Antibody mutations against a DUF4826 family protein

An arginine stands among the leucines and methionines of a largely helical patch on the target, a DUF4826 family protein from Alphaproteobacteria. The binder is an antibody Fv. Every structure and outcome here is a computer prediction, with no laboratory measurement behind it.

Target sequence: MDEDEQKFELWCDHQRQGVVDYLGRQRLAHGEVGEWPAWDVYPHAALWAVESLKRPGFVGWWAISGDDVPNDYVTCGPQRHPREALRDIGNRWLAAAVALLDGRQPEGFTLALPDALPQADLAPLLSLRGGMLLSMADDDDMWREEP

Starting binder: VH: EVQLQQSGPELVKPGASVKMSCKASGYSSTFSAMHWVKQKPGQGLEWIGYIFLGSGYTKYNEKFKGKATLTSDKSSSTAYMELSSLTSEDSAVYYCARFDVDNYWGQGTLVTVSA VL: DIVMTQSPATLSVTPGDRVSLSCRASQSVDLFLHWYRQKSHESPRLLIKYAKIPESGIPSRFSGSGSGSDFTLSINSVEPEDVGVYYCQNIYKLPFTFGSGTKLEIK

In silico complex, binder last:
Amino acid sequence: MDEDEQKFELWCDHQRQGVVDYLGRQRLAHGEVGEWPAWDVYPHAALWAVESLKRPGFVGWWAISGDDVPNDYVTCGPQRHPREALRDIGNRWLAAAVALLDGRQPEGFTLALPDALPQADLAPLLSLRGGMLLSMADDDDMWREEP
Amino acid sequence: EVQLQQSGPELVKPGASVKMSCKASGYSSTFSAMHWVKQKPGQGLEWIGYIFLGSGYTKYNEKFKGKATLTSDKSSSTAYMELSSLTSEDSAVYYCARFDVDNYWGQGTLVTVSA
Amino acid sequence: DIVMTQSPATLSVTPGDRVSLSCRASQSVDLFLHWYRQKSHESPRLLIKYAKIPESGIPSRFSGSGSGSDFTLSINSVEPEDVGVYYCQNIYKLPFTFGSGTKLEIK
């Protein structure tokens, strides 16, 4: 068994548990979090399908985790696709960054930060990470499905 | 605390390729991407693209697709840029840079393309 | 891509002058704009981050203002050491494009 595969699997286990814990702190009533990420750029970021309790078998939300991003989640959009979720999260983070630099509180903020992040770095982080999520969502080669 | 050390100057012939390096030290917990920037003598700055050192994911400025190839070695915290099919238009200083919550630049690598 | 337009291209001044350098973005970058100074044979040095915030160690004569698509870097009393080329950079959306630069000269 490849040492790099073991590191990825261990990382996924830790990230998944972190997502479960985060959603619990957000008081989100949800079904299963997917066993594996629906999308990742390991170890920087991963996106997780979160099952709806009201509609079992359907994705209710998408949660984001990773070494370089805060935890967050969005309601699953009509396309039910992680690409759509990246756009939703990226746009929300950019809007939050603008609000913070203006001295305003972001609306509907569900983001959970690493404990050690200085407050002055929050808006820069959200802007840079949000912009990178949008750029990756717009990268057609990343999302090309093979037969 | 983050320091970016680039490889030395290169004198190369038209049509050849060159590969330069950028080694990061003093790692920060928010460090995720290495950016590359071109500056021709006496001219402005052009963004080439970035690479995530951990995953190897890259994003290029369309102008540099096919010209520049970004790679990384995660174990040594080193990013690489290879320029192919060199012409005199590629003669420039090439910087690696961190554009994150902090801002650091390498010292630059001079590439001179001469017959 | 966001195009950053700087003016003037060259600014010739006398020490002690108050000067303003302009940067205009082709679309809003909100406050996500950096200003750099590059001296001959050196890497760019960050002066002002996020339109208005001086980087640590930058002389108080440098200040930044503006938001959205119009930005100004001000030097309230130019010193001979301020000679160089000044660049603005979009740090809002990729690609992180740069302006064409303003060269500051002493008469």

HC and LC mark the binder's heavy and light chains, each numbered sequentially, and residues with neither mark belong to the target. Each design is made from and compared with the working design, the best so far.

1. Q: Is LC K93D, in CDR-L3, worth making? A: Probably not; binding is predicted to fall sharply. Neither side chain holds a steady contact, while elsewhere HC V101 loses L125 and HC Y57 gains M132. These contacts do not explain the fall, though an added negative charge may suit this acidic target poorly.

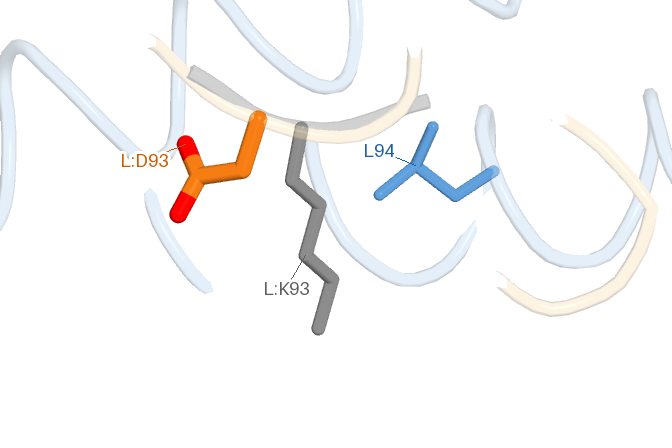
LC K93D near target L94, with the old side chain gray, the new one orange and target residues blue. These views use one predicted model apiece and draw its polar contacts as dashes; the discussion ignores those that don't recur across predictions.

2. Q: With HC Y50S and HC S55A in CDR-H2, is binding tighter, looser or the same? A: About the same, as modelled. HC 50 gives up only a faint touch on M132 and S135. HC 55 trades a backbone hydrogen bond to H44 for one to D68, and packs against D67. The exchanges seem to cancel, and neither mutation is kept.

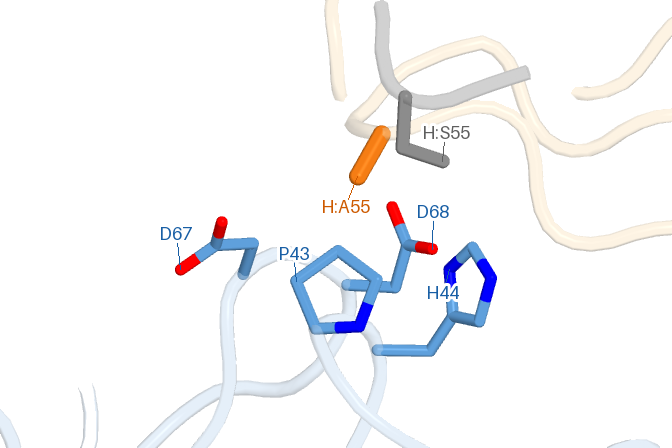
HC S55A with target P43, H44, D67 and D68, the old binder overlaid on the new pose.

3. Q: How does LC Y92W change engagement with the target? A: Predicted engagement is essentially unchanged. The larger ring in CDR-L3 rests against target L94, which tyrosine only grazes, but the extra contact brings no clear benefit. Tyrosine stays.

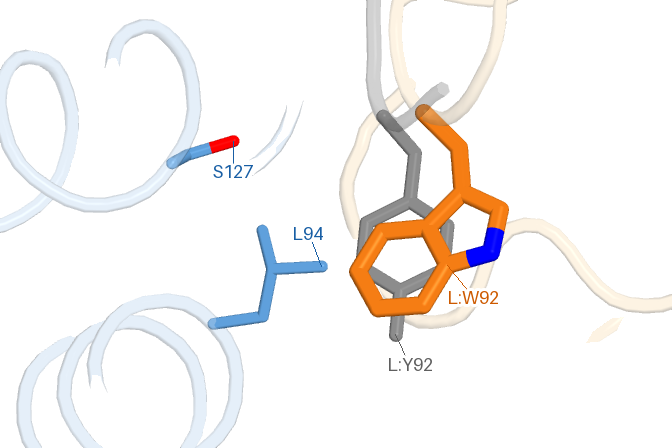
LC Y92W beside target L94 and S127.

4. Q: Does HC Y57L with LC I91T outperform the working design? A: No, it is predicted to bind far worse. HC Y57, in CDR-H2, lies against M136 and M142 and hydrogen-bonds to D139, while LC I91 just brushes S127. The variant has no reliable placement. Losing the ring and hydroxyl is a plausible cause, but the two mutations are not separated.

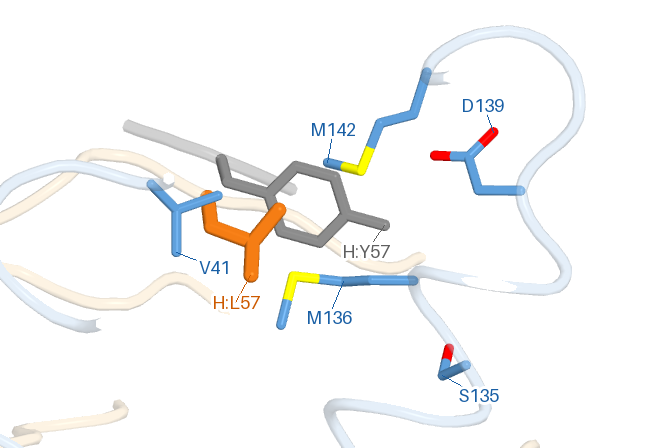
HC Y57L overlaid on the earlier pose, near target M136, D139 and M142.

5. Q: Does HC D100N weaken or strengthen binding? A: It greatly weakens predicted binding. This CDR-H3 aspartate forms a salt bridge with R129, and with asparagine the antibody finds no convincing position. The shape is similar but the charge is gone, which suggests that the charge matters.

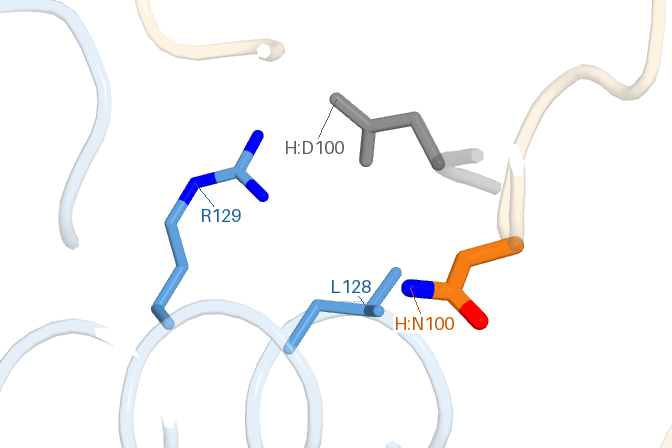
HC D100N overlaid on the earlier pose, near target L128 and R129.

6. Q: Are HC Y57V and LC Y50E worth making together? A: Probably not; a large loss of binding is expected. They remove the ring on M136 and M142 and the CDR-L2 ring on P124, and no dependable complex emerges. Valine has little reach and glutamate is a poor partner for proline, so either could be responsible.

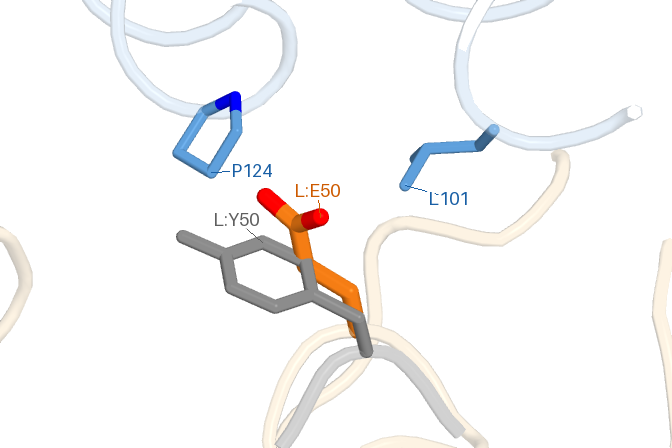
LC Y50E overlaid on the earlier pose, near target L101 and P124.

7. Q: What is the verdict on HC D100A: tighter, looser or the same? A: Looser, by prediction. The bridge to R129 gives way to faint contact with P124 and L128, although HC F31 gains D68 and V69. Both neutral replacements therefore point to the value of the charge. The contacts do not explain why alanine costs less than asparagine.

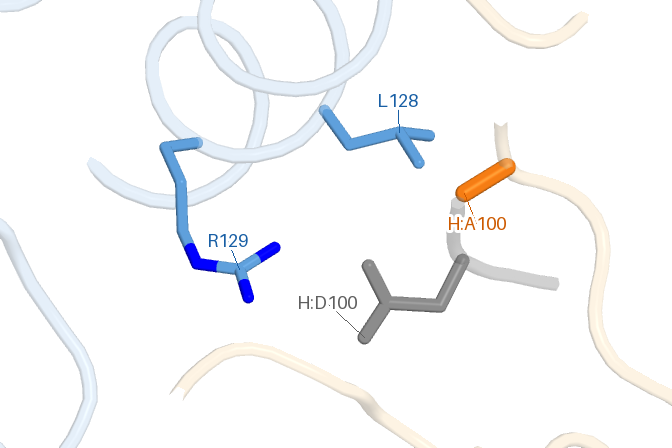
HC D100A beside target L128 and R129.

8. Q: What does LC Y50F do to engagement? A: It strengthens predicted engagement. Without the hydroxyl, the ring keeps P124 and also meets target L101 and S127, perhaps settling better on this mostly nonpolar surface. Nearby, LC K52 gains a salt bridge to D102 and a hydrogen bond to the backbone of target L101, though LC F96 loses L128. This becomes the working design.

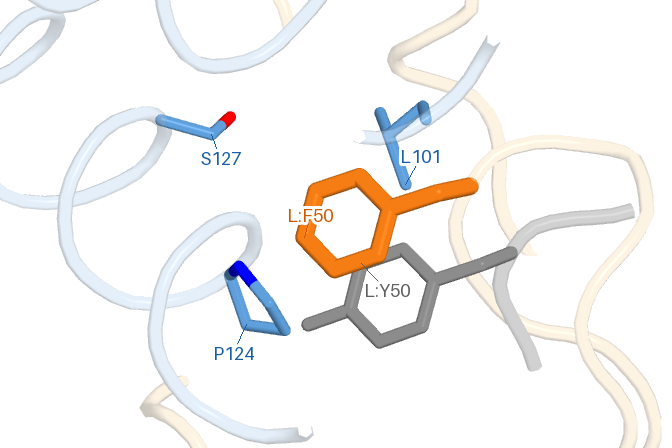
LC Y50F with target L101, P124 and S127.

9. Q: Does combining HC A33T, HC S55Y, HC K59D and LC F32A beat the working design? A: No, its computed binding is far poorer, and its placement is uncertain. Beforehand, HC S55 hydrogen-bonds to H44, HC A33 grazes M132, HC K59 sits by D139, and LC F32 covers target L94, A97, V98 and S127. Crowding near H44, repulsion from D139 or the missing ring could each contribute.

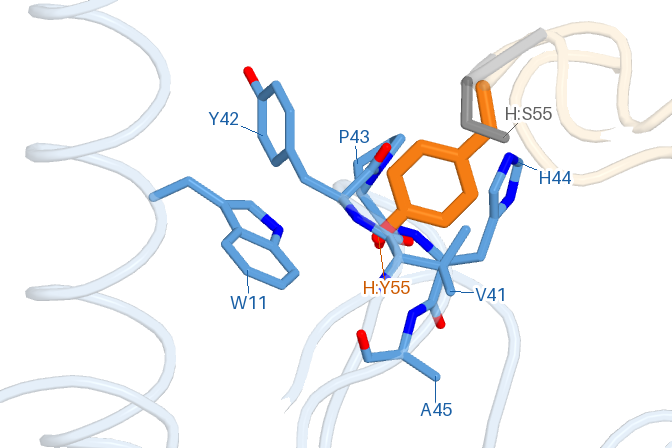
HC S55Y overlaid on the earlier pose, near target V41, P43 and H44.

10. Q: Do HC Y57Q and LC F50S strengthen or weaken binding? A: They weaken it severely in the prediction. The antibody adopts a different pose, where the glutamine has no stable partner and the serine only skims P78 and R80. Polar side chains presumably cannot replace the rings on M136 and P124, though their separate effects are unknown.

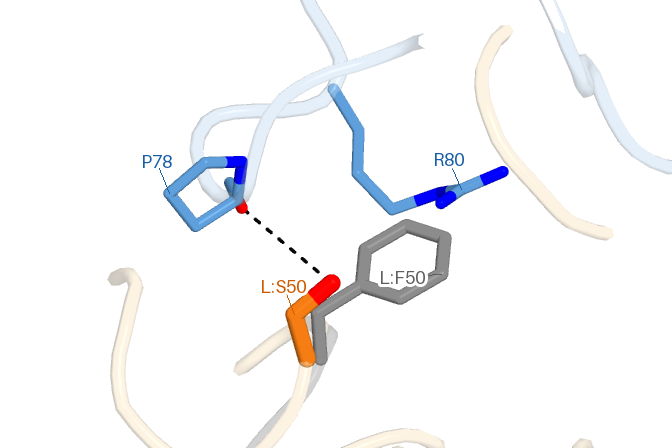
LC F50S near target P78 and R80, the old binder overlaid on the new pose.

11. Q: Is the set HC Y50F, HC S55M, HC Y57H and LC F50Y worth making? A: Probably not; predicted binding drops steeply, with no trustworthy pose. HC Y50 only grazes S135, and LC 50 regains a residue already tolerated. Suspicion falls more on methionine, which lacks serine's hydroxyl for H44, and histidine, which offers M136 and M142 a smaller, more polar ring. Neither is tested alone.

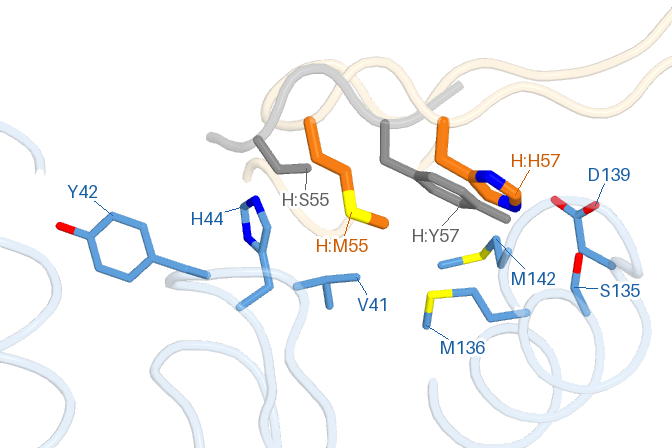
HC Y57H and HC S55M with target H44, M136, D139 and M142.

12. Q: Tighter, looser or the same with HC S29F, HC V101L, LC L31I and LC F50Y? A: Tighter, as computed, and the pose shifts. In CDR-H1, HC F29 reaches L117 where serine has no steady partner. HC L101 keeps D121 and L125, LC 31 moves from target L101 to V98, and LC Y50 keeps target L101 and S127. Both HC 101 and LC 50 release P124. HC F31 gains P114, L125 and a backbone hydrogen bond to R129, while HC S55 leaves H44. Broader nonpolar contact by CDR-H1 may explain the gain, but no single mutation can be credited. All four enter the working design.

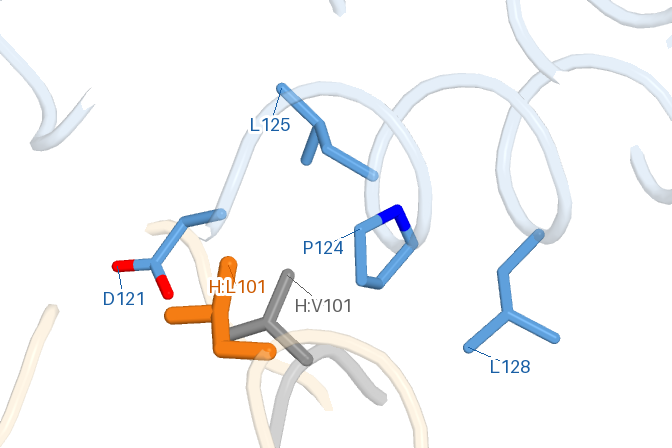
HC V101L with target D121, P124, L125 and L128.

13. Q: How does HC F99M affect engagement? A: Modelled engagement stays about level. The CDR-H3 phenylalanine only brushes L128, and methionine has no lasting contact, so there seems little to lose. Phenylalanine stays.

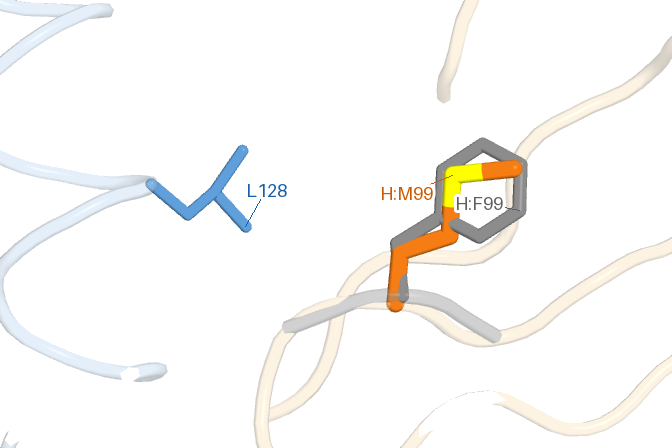
HC F99M near target L128.

14. Q: Does the variant with HC Y50R, HC F52V, HC S55K and LC F32K outperform the working design? A: No, it is predicted to fall far short, with no credible docking. It removes HC Y50 from M132, the HC F52 ring from H44, D68, R129 and M132, the HC S55 hydrogen bond to D68, and LC F32 from target L94, V98 and S127. Trading rings for charged or small side chains probably strips away nonpolar packing, but the blame cannot be divided.

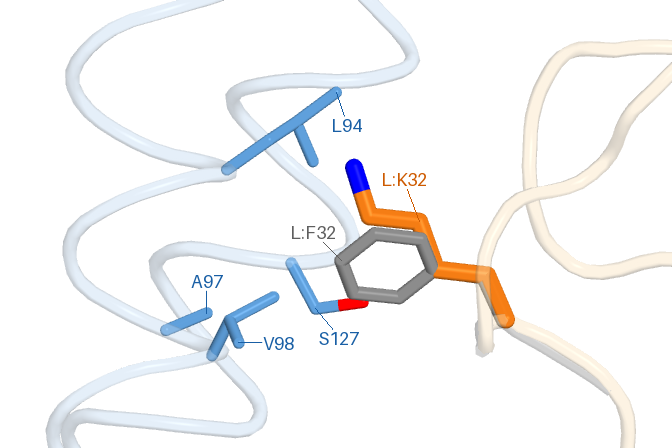
LC F32K overlaid on the earlier pose, near target L94, A97, V98 and S127.

15. Q: Do HC A33T and LC L94V weaken or strengthen binding? A: They strengthen predicted binding. The threonine lightly touches R129 and M132 where alanine has no steady contact. The valine keeps leucine's packing and backbone hydrogen bond with S135. HC F29 gains D115 and L125 and HC T30 gains P114, while HC F31 loses L125. A reseated CDR-H1 may be the reason, though neither mutation is isolated. Both join the working design.

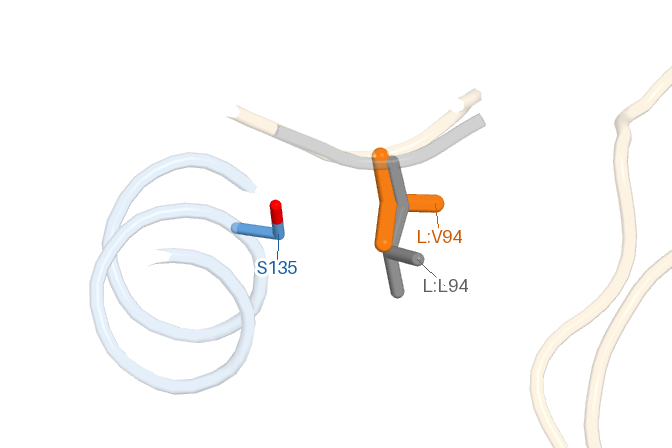
LC L94V beside target S135.

16. Q: Are HC F29Y and HC L101S worth making? A: Probably not; binding is predicted to fall. Both original side chains lie against L117 and L125. Tyrosine keeps L117 and meets D121, while serine hydrogen-bonds to D121 and touches P124, but neither holds L125. HC T30 also loses P114 and D115. The new polar contact apparently fails to repay the lost packing, and the pair is dropped.

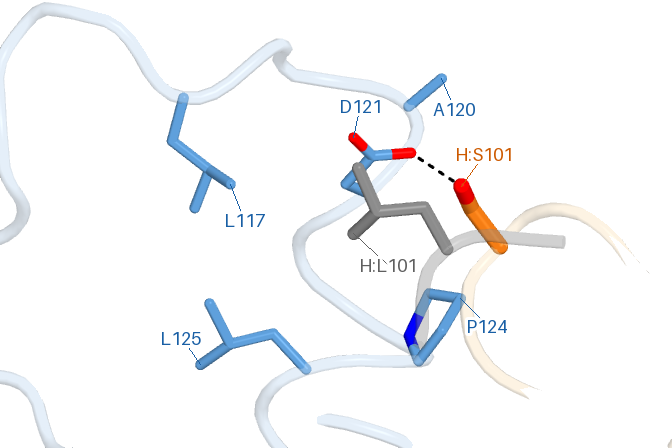
HC L101S with target L117, D121, P124 and L125.

The best overall is design 15, predicted to bind far better than the start, with a confidently modelled interface. It carries HC S29F, HC A33T, HC V101L, LC L31I and LC L94V, with LC 50 back to tyrosine.

Final binder: VH: EVQLQQSGPELVKPGASVKMSCKASGYSFTFSTMHWVKQKPGQGLEWIGYIFLGSGYTKYNEKFKGKATLTSDKSSSTAYMELSSLTSEDSAVYYCARFDLDNYWGQGTLVTVSA VL: DIVMTQSPATLSVTPGDRVSLSCRASQSVDIFLHWYRQKSHESPRLLIKYAKIPESGIPSRFSGSGSGSDFTLSINSVEPEDVGVYYCQNIYKVPFTFGSGTKLEIK

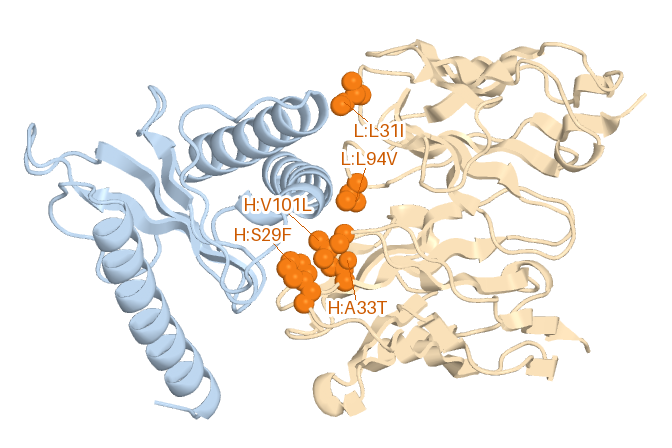
The final complex, with the target pale blue, the binder pale orange and side chains that differ from the start as orange spheres.

The predictions favor a negative charge at HC 100 facing R129, surrounded by nonpolar packing. That means phenylalanine at HC 29 and leucine at HC 101 against L117 and L125, and HC F31 against V69, P70, L113 and P114. Rings at HC 52 and HC 57 meet H44, the first also covering M132 and the second V41. On the light chain, LC F32 covers target L94, A97 and V98, and phenylalanine or tyrosine at LC 50 meets target L101. Lysines at HC 59 and LC 93 pair with D139 and D138 in the final model.

The clearest things to avoid are neutralizing HC D100 and making LC 93 acidic. The predictions also disfavor replacing HC Y57 or LC F32, putting bulk at HC 55, swapping the LC 50 ring for serine or glutamate, and making HC 29 and HC 101 more polar, although that evidence comes only from combined mutations.